The starting design was a nanobody (VHH) that sat against the β-strands and adjoining loops of its target, the iron-sulfur cluster assembly protein CyaY from Thiomonas.

Target sequence: MSDTLDDTRYLQIAEQAMAAIEAAADAADLDSKRDGSVLRLELDSGDQVIINLQQPTHQVWLASRAGAHHFVWSGSHWCDTRTGETLGAALHRVMQTLDAPSLDLPTL

Starting design: QLQLVESGGGLVQAGGSLRLSCTASGSAQMMGWFRQGPGKEREFVAYIVVFVDSTYYADSVKGRFTISRDNAKNTLYLQMNSLKSEDTAVYYCAAISWDGPEWDVWGKGTRVTVSS

Computed backbone of the complex, before any changes:
């Protein structure tokens, strides 16, 4: 019997992550725009941080000038497929790298 | 192994235009352009996030440069308009491959010289 995450559960968990990031961006007074599976954060520098839902692979992707990362659901957190770093930690590190405001992401 | 080959560099007068091309041997997660001017560190110019067609431009080139892709040809373009002497540099095509989180594939560069 497989514990594979189905599409419905994936979308529920992934949409919760997107909502948390969007709310944290609003709290940090950052411009954000959601277009379908793509959430774009526009930084004061003009840099963008892209969070993208990859439904076929049940992943969440993070892309910016600082790099690109893929996350899978572990049962409790979204974890980088290569390093195990959580999505929240990765976003914190990316925002610091880009000299941008911290995002308050306690659940990621 | 992903390979990138730039072309289109040359000498142009200030106010002029050039179009750079970068042919890729395969696909990548992100593609972009960097440049290094005389005596300067390499700096970022523009990038595209391939699967969502999201683009970014450094402030120094915003409104003057346009990055684009021809998916069928695996070719990245940089249209450079209203060129200034400070745009003189070697321009490098770069990519983030499917294996890495970092800019891990680089072309050899193409020289752009902007004369007054």
């Amino acid at each position: 019997m497989s514990d594979t995450l189905d599409d419905t559960r994936y979308l529920q968990i992934a949409e919760q992550a997107m909502a948390a990031i969007e709310a944290a961006a609003d709290a940090a007074d950052l411009d954000s725009k959601r277009d379908g599976s793509v959430l774009r954060l526009e930084l004061d520098s003009g840099d963008q941080v892209i969070i993208n839902l990859q439904q076929p692979t049940h992943q969440v992707w993070l892309a910016s000038r600082a790099g690109a990362h893929h996350f899978v659901w572990s049962g409790s957190h979204w974890c980088d497929t290569r390093t195990g770093e959580t999505l929240g930690a990765a976003l914190h590190r990316v925002m610091q790298t880009l000299d941008a405001p911290s995002l308050d992401l306690p659940t990621l | 192994q992903l390979q990138l080959v730039e072309s289109g560099g040359g000498l142009v007068q200030a106010g002029g235009s050039l179009r750079l091309s970068c042919t890729a041997s395969g696909s990548a997660q992100m593609m972009g352009w960097f440049r290094q001017g005389p005596g300067k560190e390499r700096e970022f110019v523009a990038y595209i996030v391939v699967f969502v067609d999201s683009t970014y431009y450094a402030d120094s080139v915003k409104g003057r440069f346009t990055i684009s892709r021809d998916n069928a040809k695996n070719t990245l373009y940089l249209q450079m308009n209203s060129l200034k002497s400070e745009d003189t540099a070697v321009y490098y095509c770069a990519a983030i491959s499917w294996d890495g989180p970092e800019w891990d594939v680089w072309g050899k560069g193409t020289r752009v010289t902007v004369s007054s």

Residues are numbered sequentially along each chain, not by an antibody scheme. All structures and binding changes were computed, and none was checked by measurement.

The binder's CDR3 laid I96 against target G67 and A68, and W98 against target W61 and H70. Binder P101 paired its backbone with that of target A68, while Q29 in CDR1 hydrogen-bonded to target H70. In and around CDR2, F51 met target W61, V52 met target N52, and Y56 covered target G46 and D47. Binder F44, Y47 and W103 gathered around target R65. This design was the first baseline, meaning the best so far, on which each new design was built.

## Design 1: V49I/G100V

With V49I/G100V, binding was predicted to be compromised. Binder V49 in CDR2 had grazed target I50 and A63, and G100 in CDR3 had grazed target A68. Both swaps added bulk, and the variant could not be placed reliably on the target. Crowding was a possible cause, but neither swap could be blamed individually.

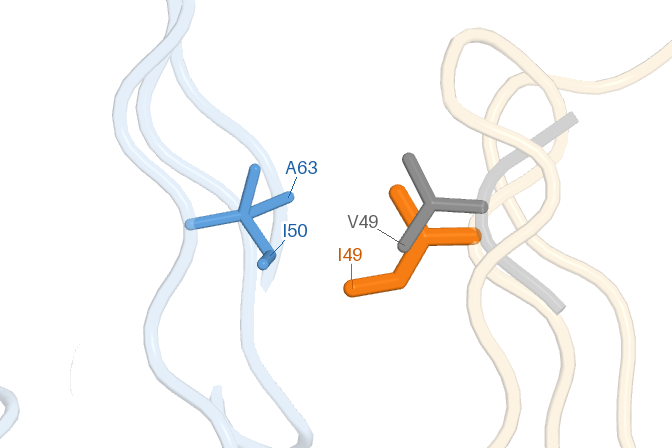
The V49I swap near target I50 and A63, with the old side chain gray, the new one orange and target residues blue. Throughout, dashed lines are the polar contacts of just the one model drawn; the description keeps to bonds found in a majority of the models.

## Design 2: G100K

G100K was modeled next, and it appeared to impair binding. The light touch of binder G100 on target A68 gave way to an uncertain binding arrangement. Glycine allows backbone angles that strain other residues, so CDR3 may have needed that freedom, which would also fit the earlier valine result.

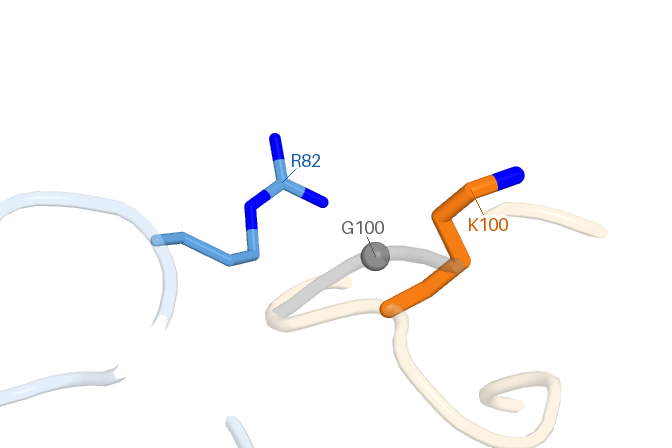
The G100K swap, shown with target R82.

## Design 3: Y47E

With Y47E, the binder was expected to hold the target less avidly. Binder Y47, on the strand entering CDR2, had rested against target R65. Glutamate can pair with arginine, but no dependable complex emerged. A complementary charge apparently did not replace the ring's broad surface.

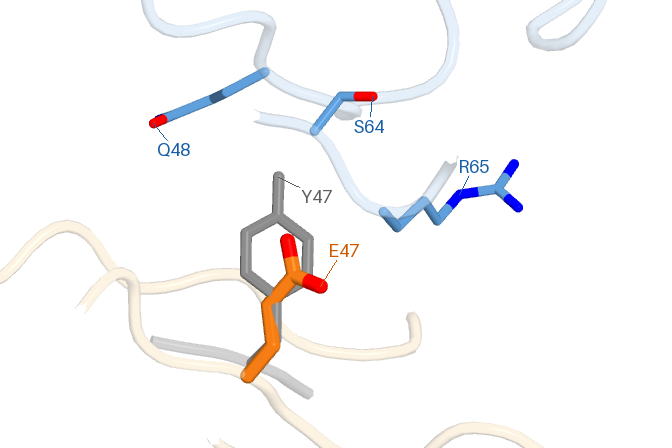
The Y47E swap beside target Q48, S64 and R65.

## Design 4: Y47L

Y47L ranked below the baseline in predicted binding. The binder again lacked a settled position, leaving no trustworthy counterpart to tyrosine's contact with target R65. Leucine is hydrophobic but has neither a flat face nor a hydroxyl, and in this background hydrophobicity alone seemed insufficient.

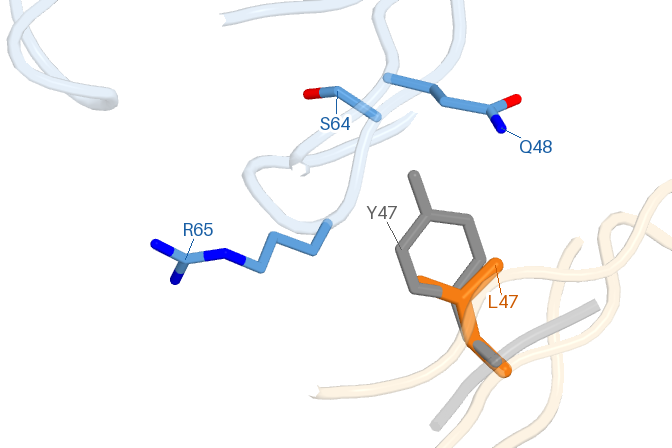
The Y47L swap beside target Q48, S64 and R65.

## Design 5: Y56R

Y56R was predicted to compromise binding severely. Binder Y56, just past CDR2, had lain over target G46 and D47, and the variant's placement was uncertain. Although target D47 is acidic, target R65 was also nearby, so a long, positive side chain may have been a poor match.

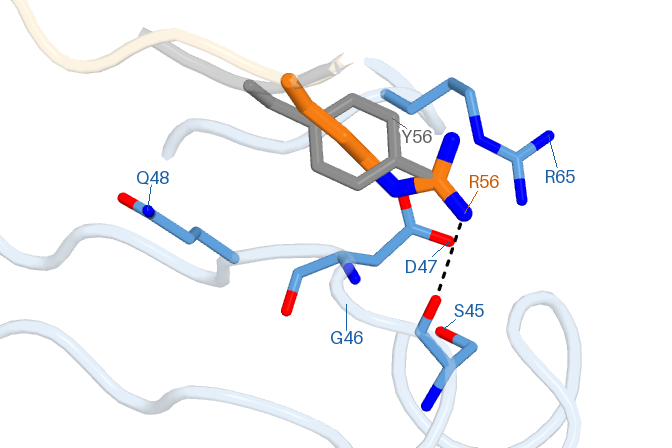
The Y56R swap with target S45, G46, D47, Q48 and R65.

## Design 6: M30S

The swap modeled here was M30S, and it appeared to impair binding greatly. Binder M30 in CDR1 had only brushed target A63, S64, G67 and A68, yet serine gave no convincing complex. Such light contacts did not explain so large a loss; methionine may have supported the binder's own loops.

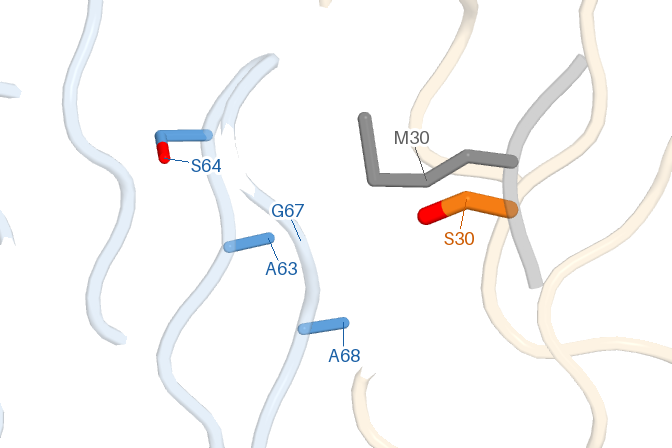
The M30S swap near target A63, S64, G67 and A68.

## Design 7: Y47G

With Y47G, the binder was expected to bind far less avidly. Glycine removed the whole side chain that had met target R65, and no reliable placement remained. The loss exceeded those with glutamate and leucine, suggesting that bulk mattered here, whether for contact or for steadying the binder's strand.

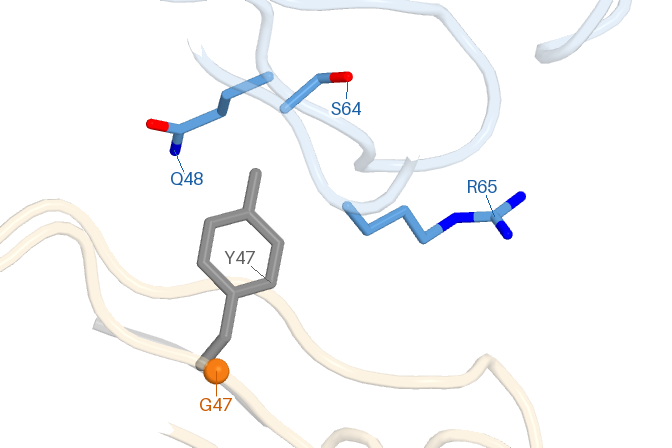
The Y47G swap beside target Q48, S64 and R65.

## Design 8: I96T

I96T ranked far below the baseline in computed binding. Binder I96 had covered target G67 and A68, small residues that let a hydrophobic side chain approach the strand closely. Threonine kept the branching but was smaller and polar, which probably suited this patch poorly, although the variant's position was too uncertain to show it. The starting design remained the baseline.

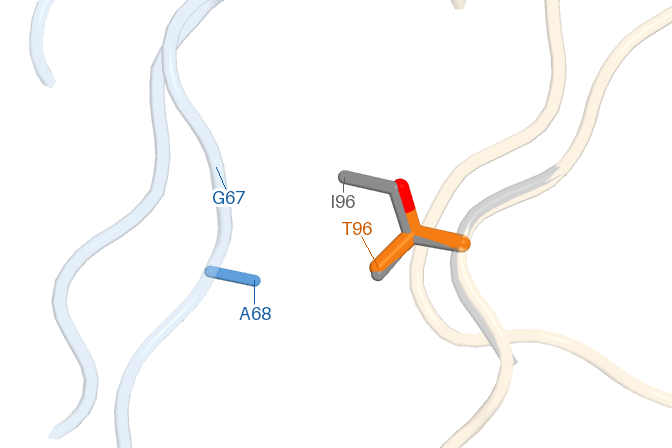
The I96T variant laid onto the earlier design's pose, with target G67 and A68.

## Design 9: Y56F/P101N

With Y56F/P101N, binding was predicted to improve greatly. Binder F56, lacking the hydroxyl, lay against target Q48 and I50 instead of G46 and D47. In CDR3, N101 kept proline's backbone pairing with target A68 and its contact with target H69, and added a hydrogen bond to that histidine.

Elsewhere, binder Y47 gained a hydrogen bond to the target R65 backbone, binder Q29 met target A68, and binder F51 met target N52. The whole interface may have seated better, though neither swap could take the credit alone. Both were carried forward.

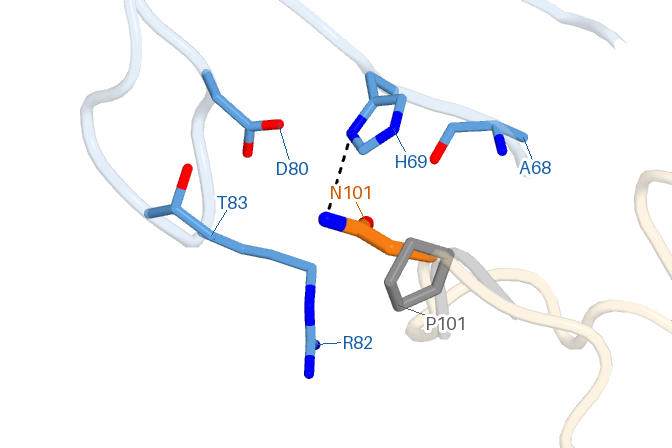
The P101N swap among target A68, H69, D80, R82 and T83.

## Design 10: F56T

F56T was modeled on this new baseline and appeared to enhance binding. Where phenylalanine had leaned on target Q48 and I50, binder T56 touched target D47 and hydrogen-bonded to Q48. The backbone of binder T55 also bonded to target Q48, and binder Y47 reached target S64. A small polar side chain probably let this stretch approach the target strand more closely. T56 was kept.

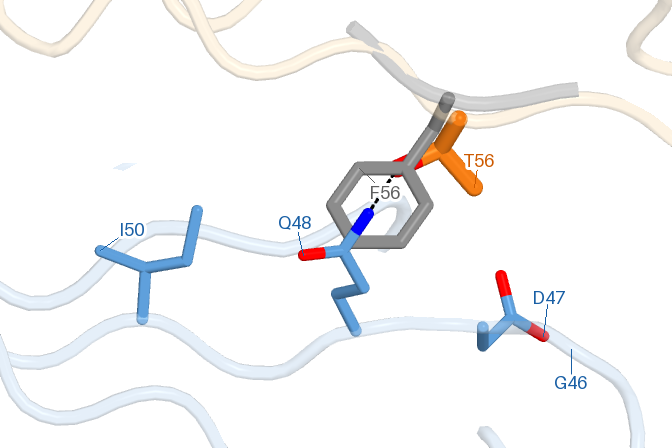
The F56T swap with target G46, D47, Q48 and I50.

## Design 11: E102R

With E102R, the binder was expected to bind much as before. Binder E102 in CDR3 had only skimmed target A66, and arginine found no lasting partner, although neighboring N101 gained a hydrogen bond to the target A68 backbone. Tolerance of a charge reversal suggested that this side chain contributed little. The swap was not kept.

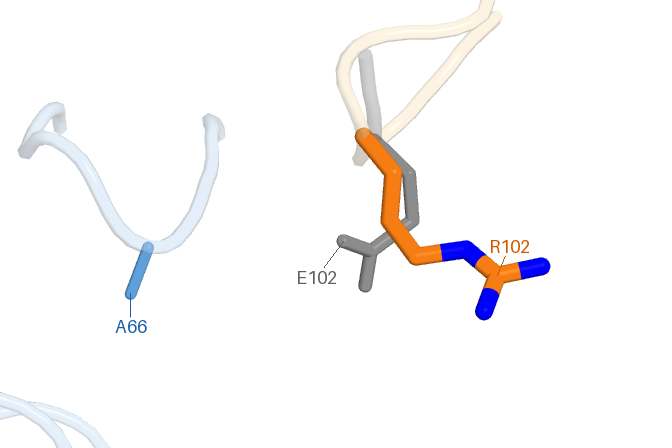
The E102R swap near target A66.

## Design 12: Y47N/V52D

Y47N/V52D ranked far below the baseline in predicted binding. Binder Y47 had lain against target S64 and R65 and bonded to the R65 backbone, while binder V52 had touched target V38 and N52. The variant had no well-defined position on the target. Losing the ring, placing a charge beside a partly hydrophobic patch, or both could have been responsible.

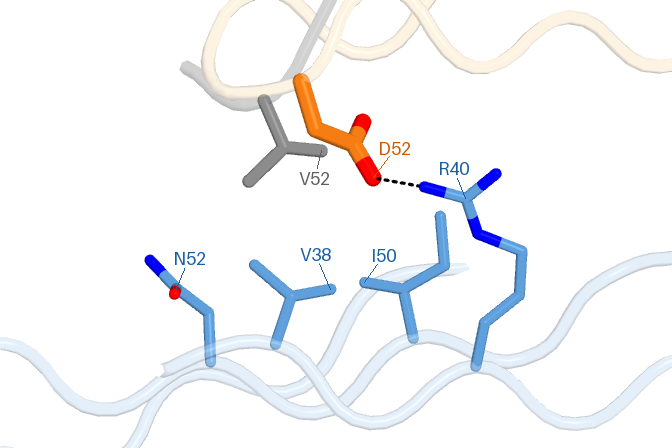
The V52D swap with target V38, R40, I50 and N52.

## Design 13: F51Y

F51Y was predicted to improve binding. In CDR2, F51 had contacted target N52 and W61, whereas Y51 retained only the contact with W61. Binder V52 also lost its close contacts with target V38 and N52. These changes did not explain the gain, though a hydroxyl may have suited the polar surroundings of the tryptophan. Y51 joined the baseline.

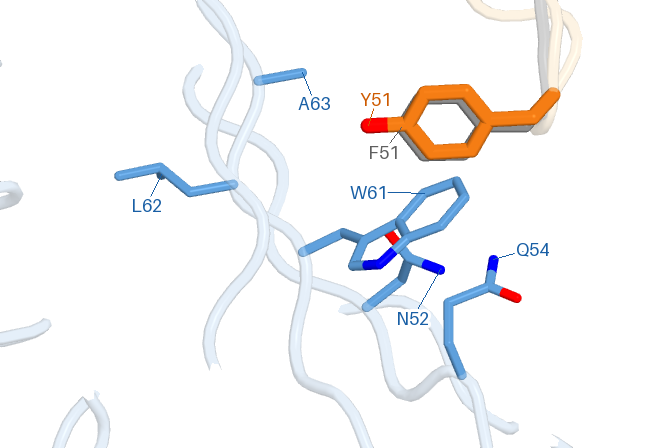
The F51Y swap with target N52, Q54, W61, L62 and A63.

## Design 14: Q29R/V52A

The pair modeled here was Q29R/V52A, and it appeared to impair binding severely. Binder Q29 had touched target A68 and hydrogen-bonded to target H70; arginine instead bonded to the A68 backbone and leaned on H70. Binder V52 had by now rested on target I50, whereas alanine scarcely reached target N52. Binder T55 and T56 also lost their hydrogen bonds to target Q48, suggesting that one or both swaps had unseated CDR2.

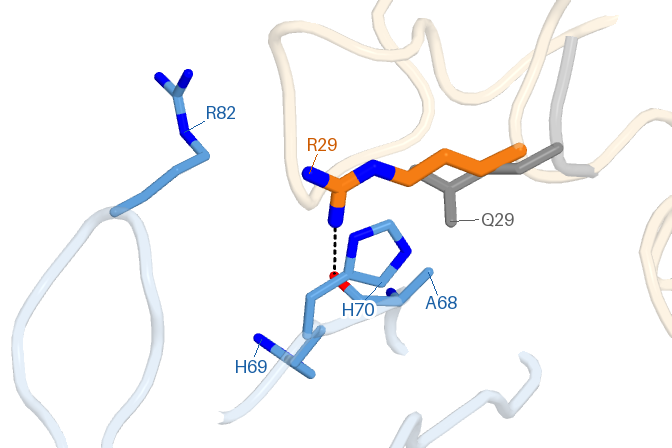
The Q29R swap with target A68, H69, H70 and R82.

## Design 15: V49I/S54A

With V49I/S54A, the binder was expected to bind less avidly. Binder I49 kept valine's contact with target A63 and added target I50. Further along CDR2, S54 had hydrogen-bonded to target R40, while alanine only brushed target R40, Q48 and I50. The lost bond was a plausible cause, but V49I had now appeared in two weaker designs and could not be cleared.

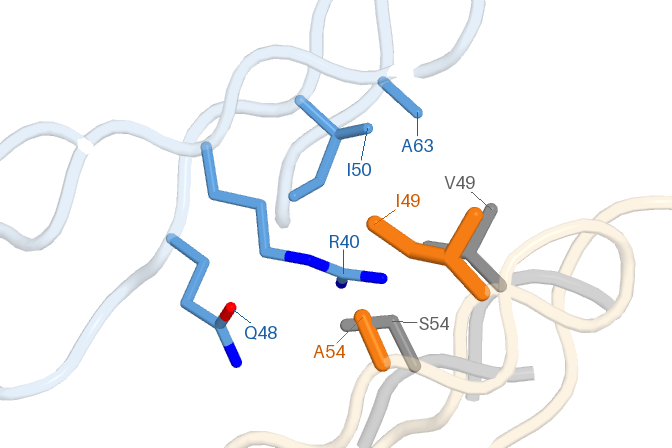
The V49I/S54A swaps with target R40, Q48, I50 and A63.

## Design 16: Y47T/Y51N

Y47T/Y51N ranked far below the baseline in computed binding. Binder T47 hardly reached target R65, giving up tyrosine's close contacts and hydrogen bond. Binder N51 only skimmed target N52, Q54 and W61, where the ring had rested on W61.

Binder S54 shifted from target R40 to Q48 and I50, and binder M30 met target S64, but binder T55 and T56 lost their bonds to target Q48. Short polar side chains apparently could not stand in for both rings at once.

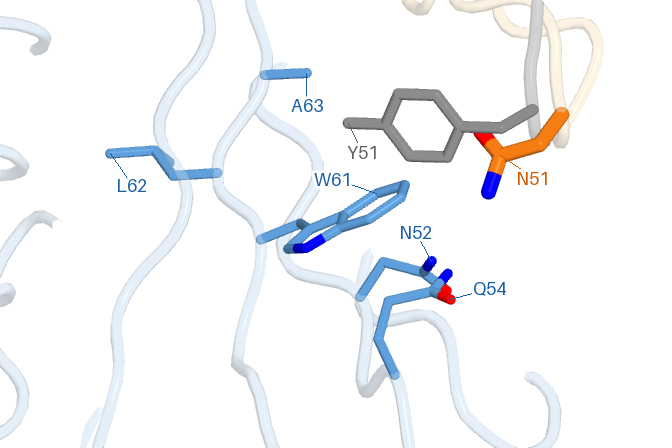
The Y51N swap with target N52, Q54, W61, L62 and A63.

## Design 17: Y47L/T55A

Y47L/T55A was predicted to leave binding essentially untouched. Binder L47 still lay against target R65, though without tyrosine's hydrogen bond or its contact with target S64. Binder A55 kept the bond to target Q48, which ran through the binder's backbone, and binder S54 gained a bond to the same glutamine. Y47L alone had lowered predicted binding in the starting design, so either the intervening swaps or T55A may have cushioned it. The baseline stayed as it was.

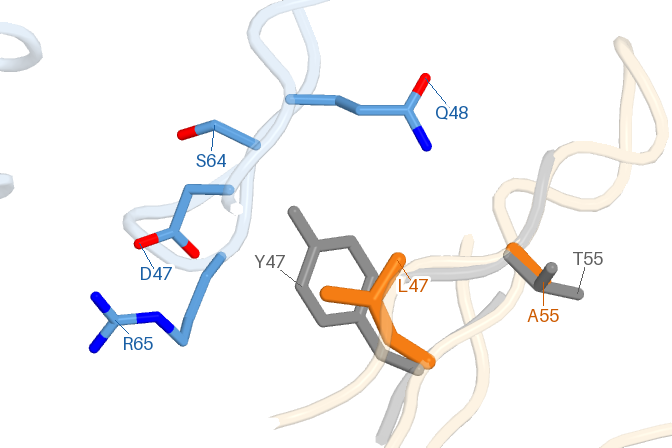
The Y47L/T55A swaps with target D47, Q48, S64 and R65.

## What the predictions favored

The best of the series was design 13, which differed from the start by F51Y/Y56T/P101N and ranked far above it in predicted binding, with a confidently modeled interface.

Final design: QLQLVESGGGLVQAGGSLRLSCTASGSAQMMGWFRQGPGKEREFVAYIVVYVDSTTYADSVKGRFTISRDNAKNTLYLQMNSLKSEDTAVYYCAAISWDGNEWDVWGKGTRVTVSS

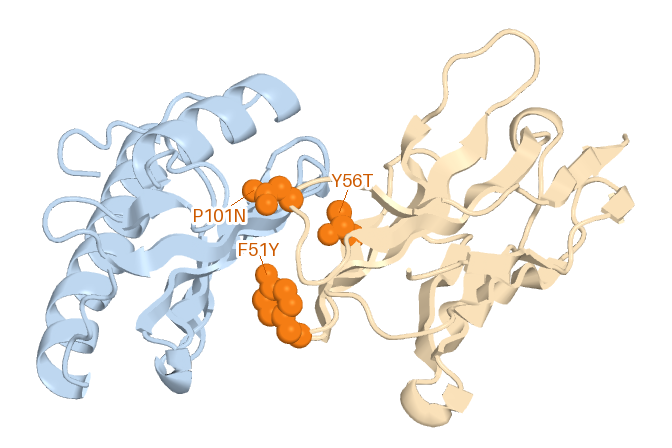
The whole final complex, with the target pale blue, the binder pale orange and the side chains that differ from the start as orange spheres.

The predictions favored substantial side chains over the target's exposed surface: hydrophobic I96 on target G67 and A68, and aromatic Y51 on target W61, with tyrosine preferred to phenylalanine. Target R65 called for bulk at binder position 47, where tyrosine was dependable and leucine was tolerated in only one setting. Binder W98 on target W61, and binder F44 and W103 at target R65, also formed part of the interface but were never varied.

Around these, the favored design placed compact hydrogen-bonding residues. Binder S54 bonded to target R40, binder T56 and the T55 backbone to target Q48, and binder Q29 to target H70. Binder N101 paired its backbone with target A68 and bonded to target H69, D80 and R82, the last of which also met the backbone of binder D99.

The predictions argued against serine in place of binder M30, glycine or glutamate at 47, arginine at 56, threonine at 96 and lysine in place of G100. More tentatively, because the evidence came from paired swaps, they favored keeping binder Q29 and S54 and leaving valine at positions 49 and 52, against target A63 and I50.